A nanobody against a bacterial winged helix-turn-helix domain

The target is a bacterial protein containing a winged helix-turn-helix domain. Its binding site spans two helices, the loop between them and neighboring strands.

Target sequence: MAQAEQILEFLKKGNPITPIDALNLFGCFRLGARIFDLRREGYNIVTEIVEDGEKHYARYRLVED

Starting nanobody: QVQLVESGGGLVQAGGSLRLSCAASGYTSSIDAMGWYRQAPGKERELVAGIIISDGITYYADSVKGRFTISRDNAKNTVYLQMNSLKPEDTAVYYCAAFTWSAYYKEYWGQGTQVTVSS

Modelled complex:
């Protein structure tokens, strides 16, 4: 099962995902590429900006269901 | 843009060691993570090791844990992979990679360096 499928199942449970989450849970350094793959498959995934101190990371959320 | 240049590959006997280097240049302040991937003939490219730039936390594939160490020299924008106790199974082209984790995702790849471990 590809990392994109693992990430999709996580999102389907109502969990948003950050790059750190993807790394810790699935060993995925390339979350943005996996999100791109999922969007190409038709999933409606929105990007939120989260702040961690002075840093700004993307957080992704599935908006269907 | 970010450019990555790998070095340090070569031929080594099983049980030996090699140290790979990846020098990053260009707009490196945008990079959130760097890592090493490898691709053996007939196989898919796989993560070997990665490092988060902000806090230095590292990650390793199970197959290399305890044998490989990723590290970074902040002053030189250089990431290293120390490969010890090398096995023939480690033979592959090793690629350095860098990633942004912002809303505008980018990834950058080096040209690759061959590592060959003979028995």
């Amino acid at each position: 099962m590809a990392q994109a499928e693992q990430i999709l199942e996580f999102l389907k449970k109502g969990n948003p995902i950050t790059p750190i989450d993807a790394l810790n849970l699935f060993g995925c350094f390339r979350l943005g590429a996996r999100i791109f793959d999922l969007r190409r498959e038709g999933y409606n995934i929105v990007t939120e900006i989260v702040e961690d101190g002075e840093k700004h990371y993307a957080r992704y959320r599935l908006v269907e269901d | 843009q970010v450019q990555l240049v790998e070095s340090g590959g070569g031929l080594v006997q099983a049980g030996g060691s090699l140290r790979l280097s990846c020098a990053a240049s260009g707009y490196t302040s945008s990079i959130d993570a760097m890592g090493w991937y490898r691709q053996a003939p007939g196989k898919e490219r796989e993560l070997v090791a990665g490092i988060i730039i902000s806090d230095g936390i590292t990650y390793y594939a199970d197959s290399v844990k305890g044998r490989f160490t990723i590290s970074r020299d902040n002053a030189k924008n250089t990431v290293y992979l120390q490969m010890n106790s090398l096995k023939p199974e480690d033979t592959a082209v090793y690629y350095c990679a860098a990633f942004t984790w912002s809303a505008y995702y980018k990834e950058y790849w080096g040209q690759g360096t061959q590592v060959t471990v003979s028995s």

Numbering runs sequentially along each chain, without an antibody scheme. Every structure and binding effect described here is computed rather than measured.

Initially, the binder's A33, L47, Y59 and F99 gather around target F29, while its F99, Y105, E107 and W109 meet target R30. Binder W101 lies against target P19, I20, L23 and Y57. Each round makes substitutions in the incumbent, the best design so far.

Round 1 changes G to Y at position 50 and Y to D at position 105, and predicted affinity falls sharply. No reliable pose emerges. Binder G50 had grazed target F29, and Y105 had rested on target R30, G32 and A33. Crowding at the first position or loss of the ring at the second could be responsible.

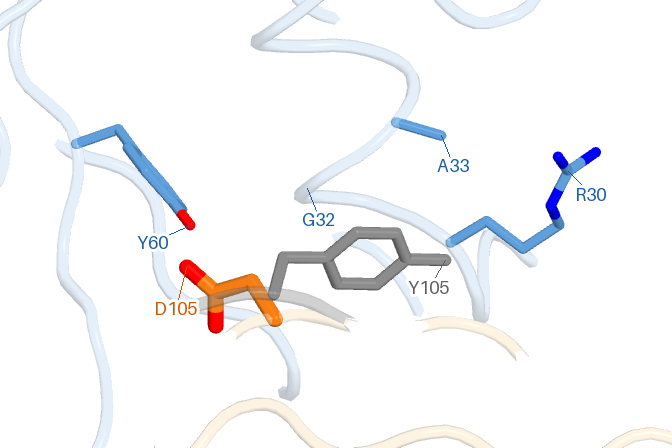
Y to D at 105, overlaid on the earlier pose near target R30, G32, A33 and Y60, with the old side chain gray, the new orange and target residues blue. Here and below, any dashes link polar atoms that lie close in one sampled model; the text goes by what most predictions agree on, which may be fewer bonds.

Round 2, F to A at position 99 with E to D at position 107, is computed to be unfavorable. The shorter acid keeps the salt bridge to target R30, but alanine touches only target F29, where phenylalanine also reached R30. Binder Y37 gains contact with F29, while Y59 and Y105 each lose some packing. Alanine may leave too much space unfilled.

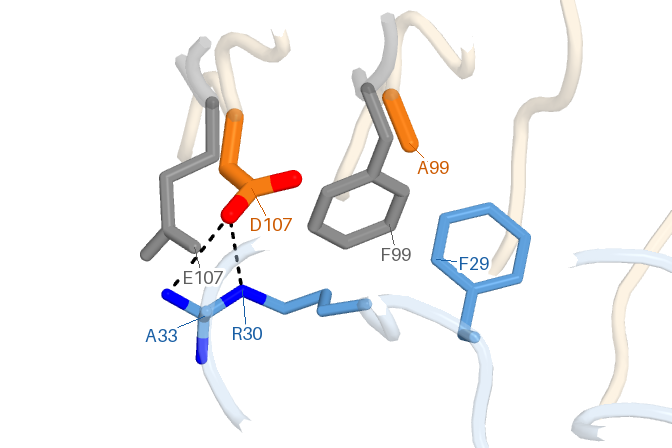
F to A at 99 and E to D at 107, with target F29, R30 and A33.

In round 3, I to N at position 57 and S to G at position 102 raise predicted affinity, and both are carried forward. Neither residue at binder position 57 holds a steady contact. Glycine, like serine, only brushes the target strand around H56 and A58, but its flexibility may help the loop settle. Binder D32 gains packing against target Y57.

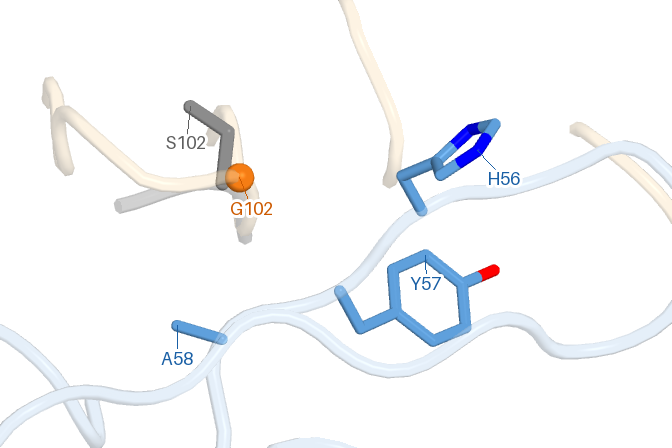
S to G at 102, beside target H56, Y57 and A58.

Round 4 combines A to P at position 103 with E to D at position 107, and predicted affinity falls. Packing on target I49 and the salt bridge to target R30 both survive. However, binder D32 and W101 lose contact with target Y57, suggesting a shift in the loops.

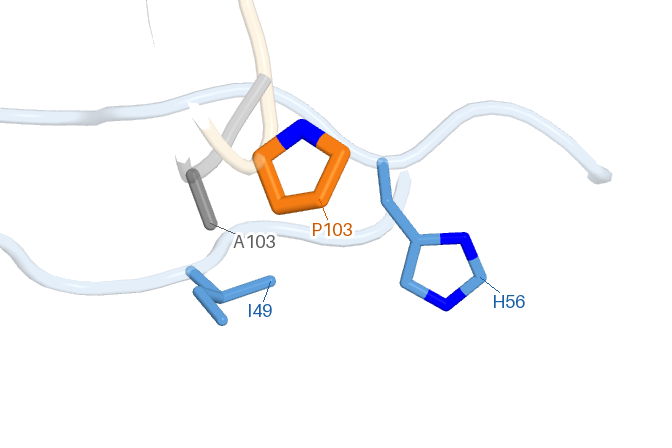
A to P at 103, beside target I49 and H56.

With G to I at position 102 and Y to Q at position 105, round 5 is computed to be strongly unfavorable. The complex cannot be placed with confidence. Isoleucine adds branched bulk where glycine skimmed the target strand, and glutamine removes the ring lying on target R30, G32 and A33. Either could disrupt the fit.

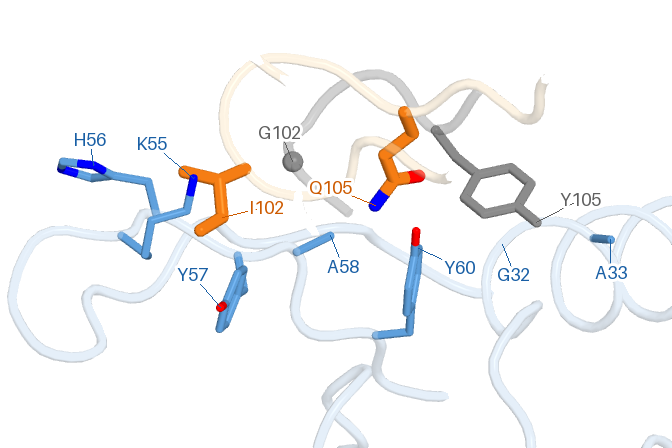
G to I at 102 and Y to Q at 105, overlaid on the earlier pose near target G32, A33, H56, Y57 and A58.

Round 6 introduces I to R at position 52 and E to D at position 107. Predicted affinity drops steeply, and the pose is again uncertain. The aspartate has previously kept its salt bridge, so suspicion falls on arginine, a long, charged replacement for a residue that packed on hydrophobic target L23.

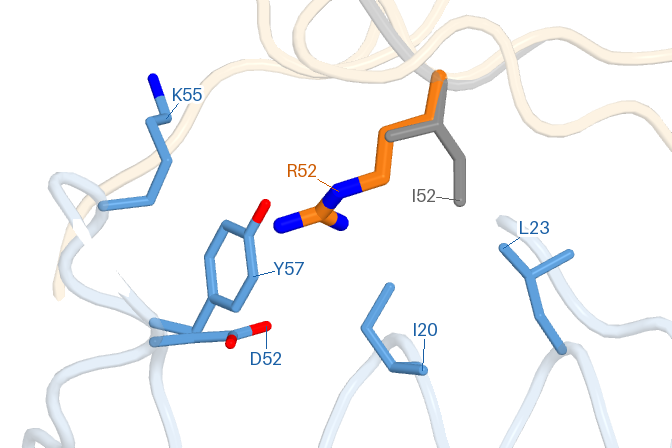
I to R at 52, overlaid on the earlier pose near target I20, L23, D52, K55 and Y57.

In round 7, F to N at position 99 and Y to I at position 105 bring a large fall in predicted affinity. No dependable pose remains to inspect. Both lost rings had packed on target R30, whose flat, charged end suits aromatic neighbors, but their contributions cannot be separated.

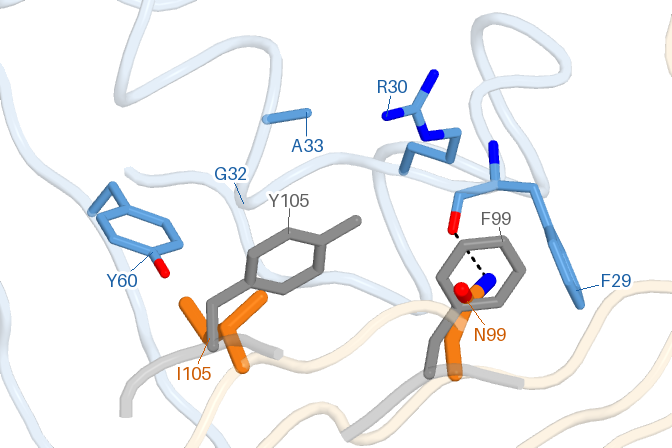
F to N at 99 and Y to I at 105, with target F29, R30, G32, A33 and Y60.

Round 8, I to N at position 52 with F to W at position 99, is computed to be unfavorable. Tryptophan retains the contacts with target F29 and R30, whereas asparagine only grazes target I20 and L23. Binder D32 and W101 lose target Y57, and W101 also loses its backbone hydrogen bond to target A58. Looser packing and the bulkier ring may both contribute.

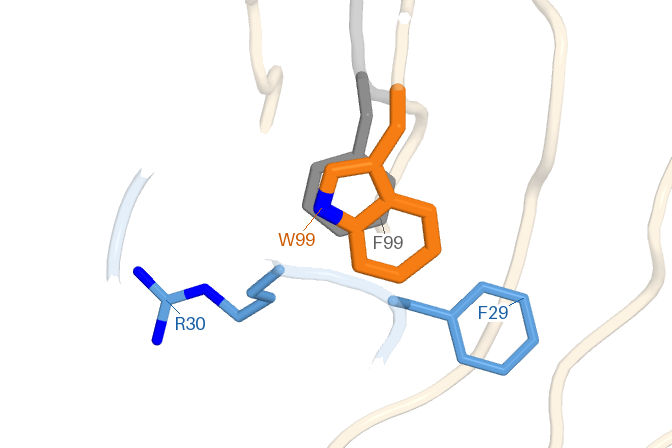
F to W at 99, beside target F29 and R30.

Round 9 pairs F to V at position 99 with E to D at position 107. Predicted affinity rises, and this becomes the incumbent. Valine packs on target F29 but not R30, and aspartate keeps the salt bridge. Binder Y37 gains F29 and Y105 hydrogen-bonds to R30, although I52 and Y59 lose some packing. Valine may fill the space better than alanine did in round 2, but the incumbent has also changed since then.

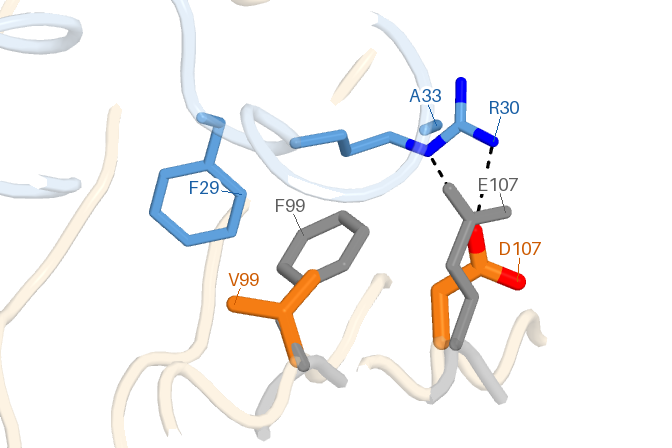
F to V at 99 and E to D at 107, with target F29, R30 and A33.

Round 10 makes I to V at position 52 and A to P at position 103, and predicted affinity falls. Position 52 merely trades faint contacts with target I20 and Y57 for one with L23, and proline packs on target I49 as alanine did. These contacts do not explain the decline.

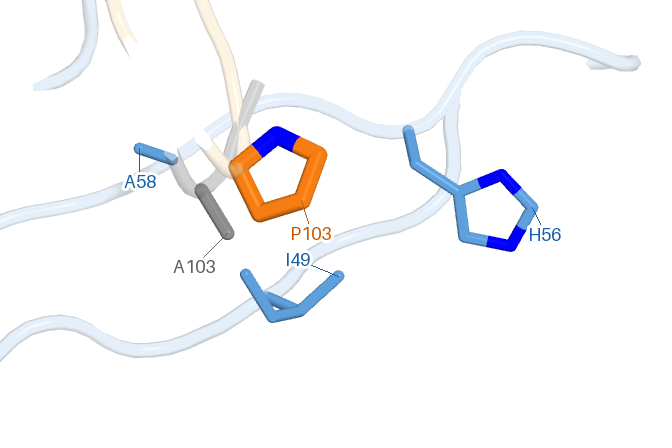
A to P at 103, with target I49, H56 and A58.

Round 11 changes G to M at position 35, D to N at position 55 and A to P at position 103. The set is computed to be favorable and is kept. Methionine packs on target F29 and R30, where glycine scarcely reached F29. Proline adds target H56 to its I49 contact, and binder position 55 still has no steady partner. Binder I52 and Y59 recover their packing, while Y37 and V99 lose target F29 and D32 loses target Y57. Methionine filling a gap is a plausible cause, especially as proline accompanied two earlier declines, but it is not tested alone.

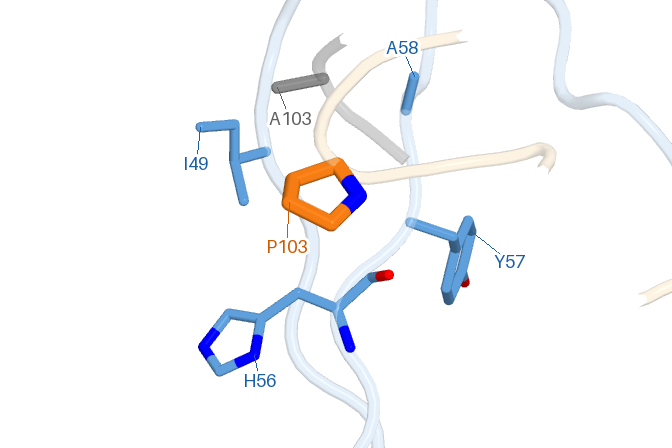
A to P at 103, with target I49, H56, Y57 and A58.

In round 12, I to F at position 52 and Y to N at position 105 lower predicted affinity sharply. Phenylalanine still packs on target L23. Asparagine keeps target G32 and hydrogen-bonds to target Y60, but gives up A33 and both the packing and hydrogen bond with R30. A small polar group seems a poor replacement for the broad ring.

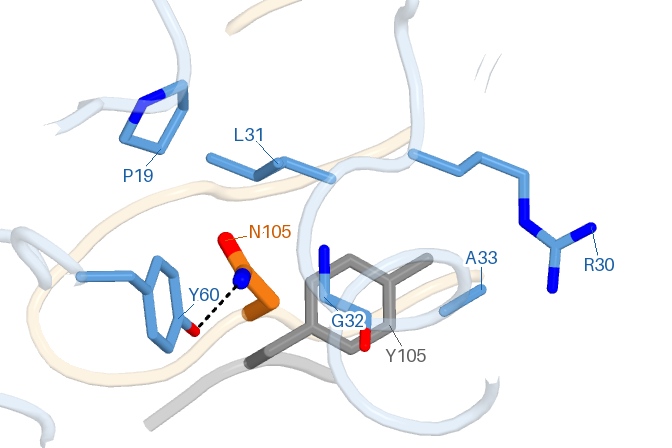
Y to N at 105, with target P19, R30, G32, A33 and Y60.

Round 13 makes T to N at position 100 and Y to D at position 104. Predicted affinity rises, giving a new incumbent. Neither new residue touches the target steadily, and the old tyrosine only brushed target I49. The benefit may come through loop shape: binder W101 gains packing on target Y57 and a backbone hydrogen bond to A58, although Y105 loses its hydrogen bond to target R30.

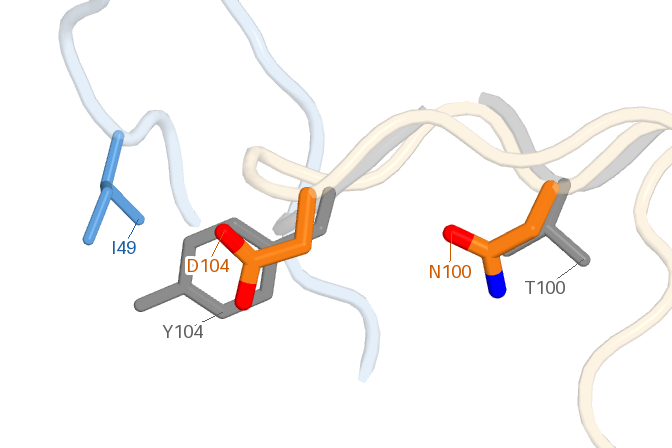
T to N at 100 and Y to D at 104, near target I49.

Round 14, G to Y at position 50 with G to M at position 102, is computed to be highly unfavorable and yields no trustworthy pose. The glycines had lain close to target F29 and the H56 to Y60 stretch, respectively, so large side chains may not fit.

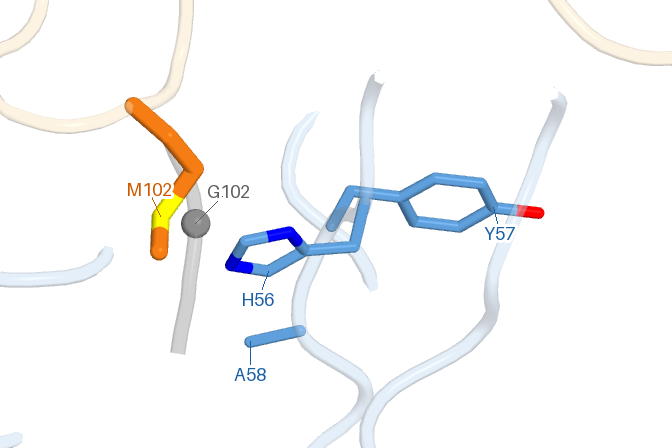
G to M at 102, overlaid on the earlier pose near target H56, Y57 and A58.

With G to Q at position 50 and G to S at position 102, round 15 leaves predicted affinity about level, and the incumbent stays. The binder adopts a different pose. Glutamine packs on target T47 and hydrogen-bonds to its backbone, while serine grazes target R30. The tie therefore does not show that glutamine fits the original arrangement.

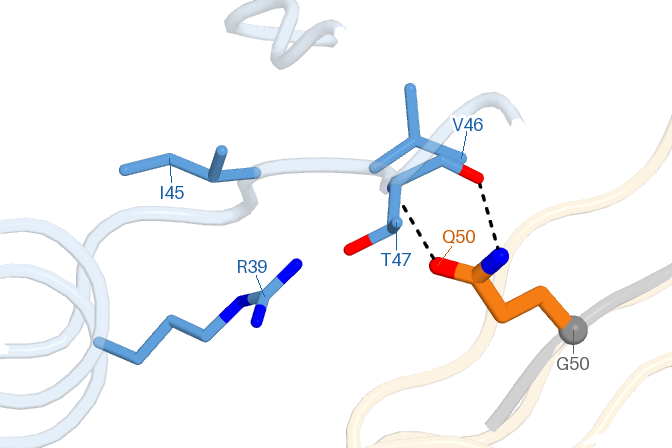
G to Q at 50, with the old binder overlaid on the new pose near target R39, I45, V46 and T47.

Round 16 changes Y to L at position 105 and D to E at position 107, and predicted affinity falls steeply. Glutamate keeps the salt bridge and adds packing on target R30, but leucine retains only target G32, losing R30 and A33. Hydrophobicity alone apparently cannot replace the tyrosine.

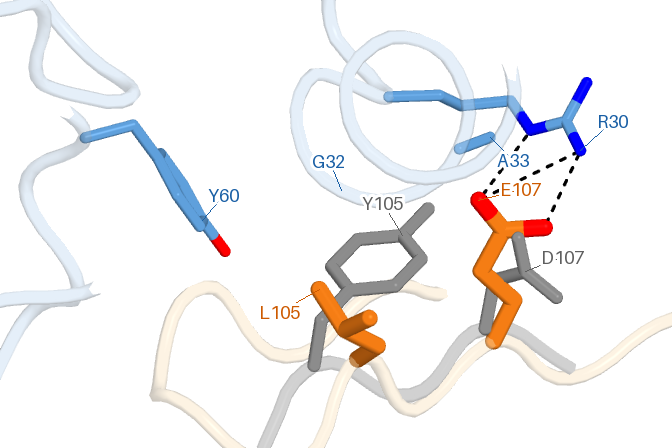
Y to L at 105 and D to E at 107, with target R30, G32, A33 and Y60.

Round 17 combines S to A at position 29, D to N at position 32 and I to G at position 52, and is computed to be unfavorable. Alanine loses a faint contact with target K55, neutral asparagine gives up the incumbent's salt bridge to that lysine, and glycine abandons target L23. Binder V99 gains packing on target R30, evidently too little to compensate.

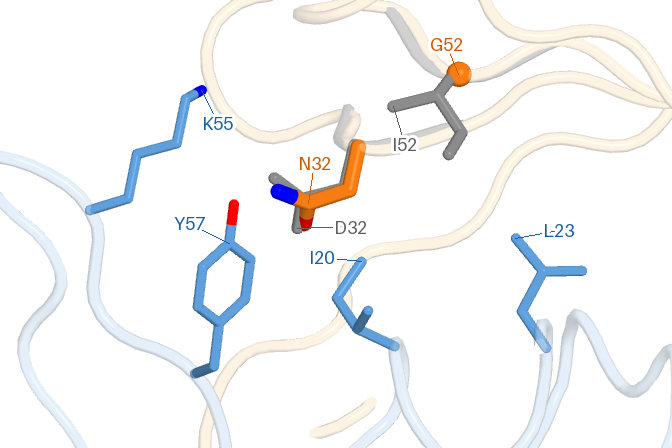
D to N at 32 and I to G at 52, with target I20, L23, K55 and Y57.

The best design is the incumbent from round 13, which carries the substitutions of rounds 3, 9, 11 and 13. Its predicted affinity is far above that of the starting nanobody, and its interface is modelled with confidence.

Final nanobody: QVQLVESGGGLVQAGGSLRLSCAASGYTSSIDAMMWYRQAPGKERELVAGIIISNGNTYYADSVKGRFTISRDNAKNTVYLQMNSLKPEDTAVYYCAAVNWGPDYKDYWGQGTQVTVSS

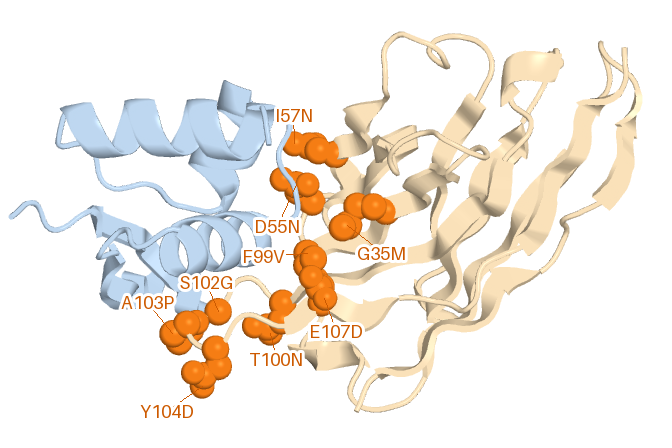
The whole final complex, with the target pale blue, the binder pale orange and side chains that differ from the start as orange spheres.

Against this target, the predictions favor enclosing F29 with hydrophobic side chains, here binder A33, M35, L47 and Y59, the last also hydrogen-bonding to target N24. Target R30 suits an acid at binder position 107, with M35, Y37, Y105 and W109 packed around it. Binder W101, never varied, covers target P19, I20 and Y57 and hydrogen-bonds to the backbones of F29 and A58. Isoleucine at binder position 52 suits target L23, an acid at 32 pairs with target K55, and P103 rests on target I49.

The predictions weigh against bulk at binder position 102, tyrosine at 50 and replacement of I52. Most consistently, they favor keeping Y105 across target R30, G32 and A33: every variant lacking it shows a large fall in predicted affinity, though each also carries a second substitution.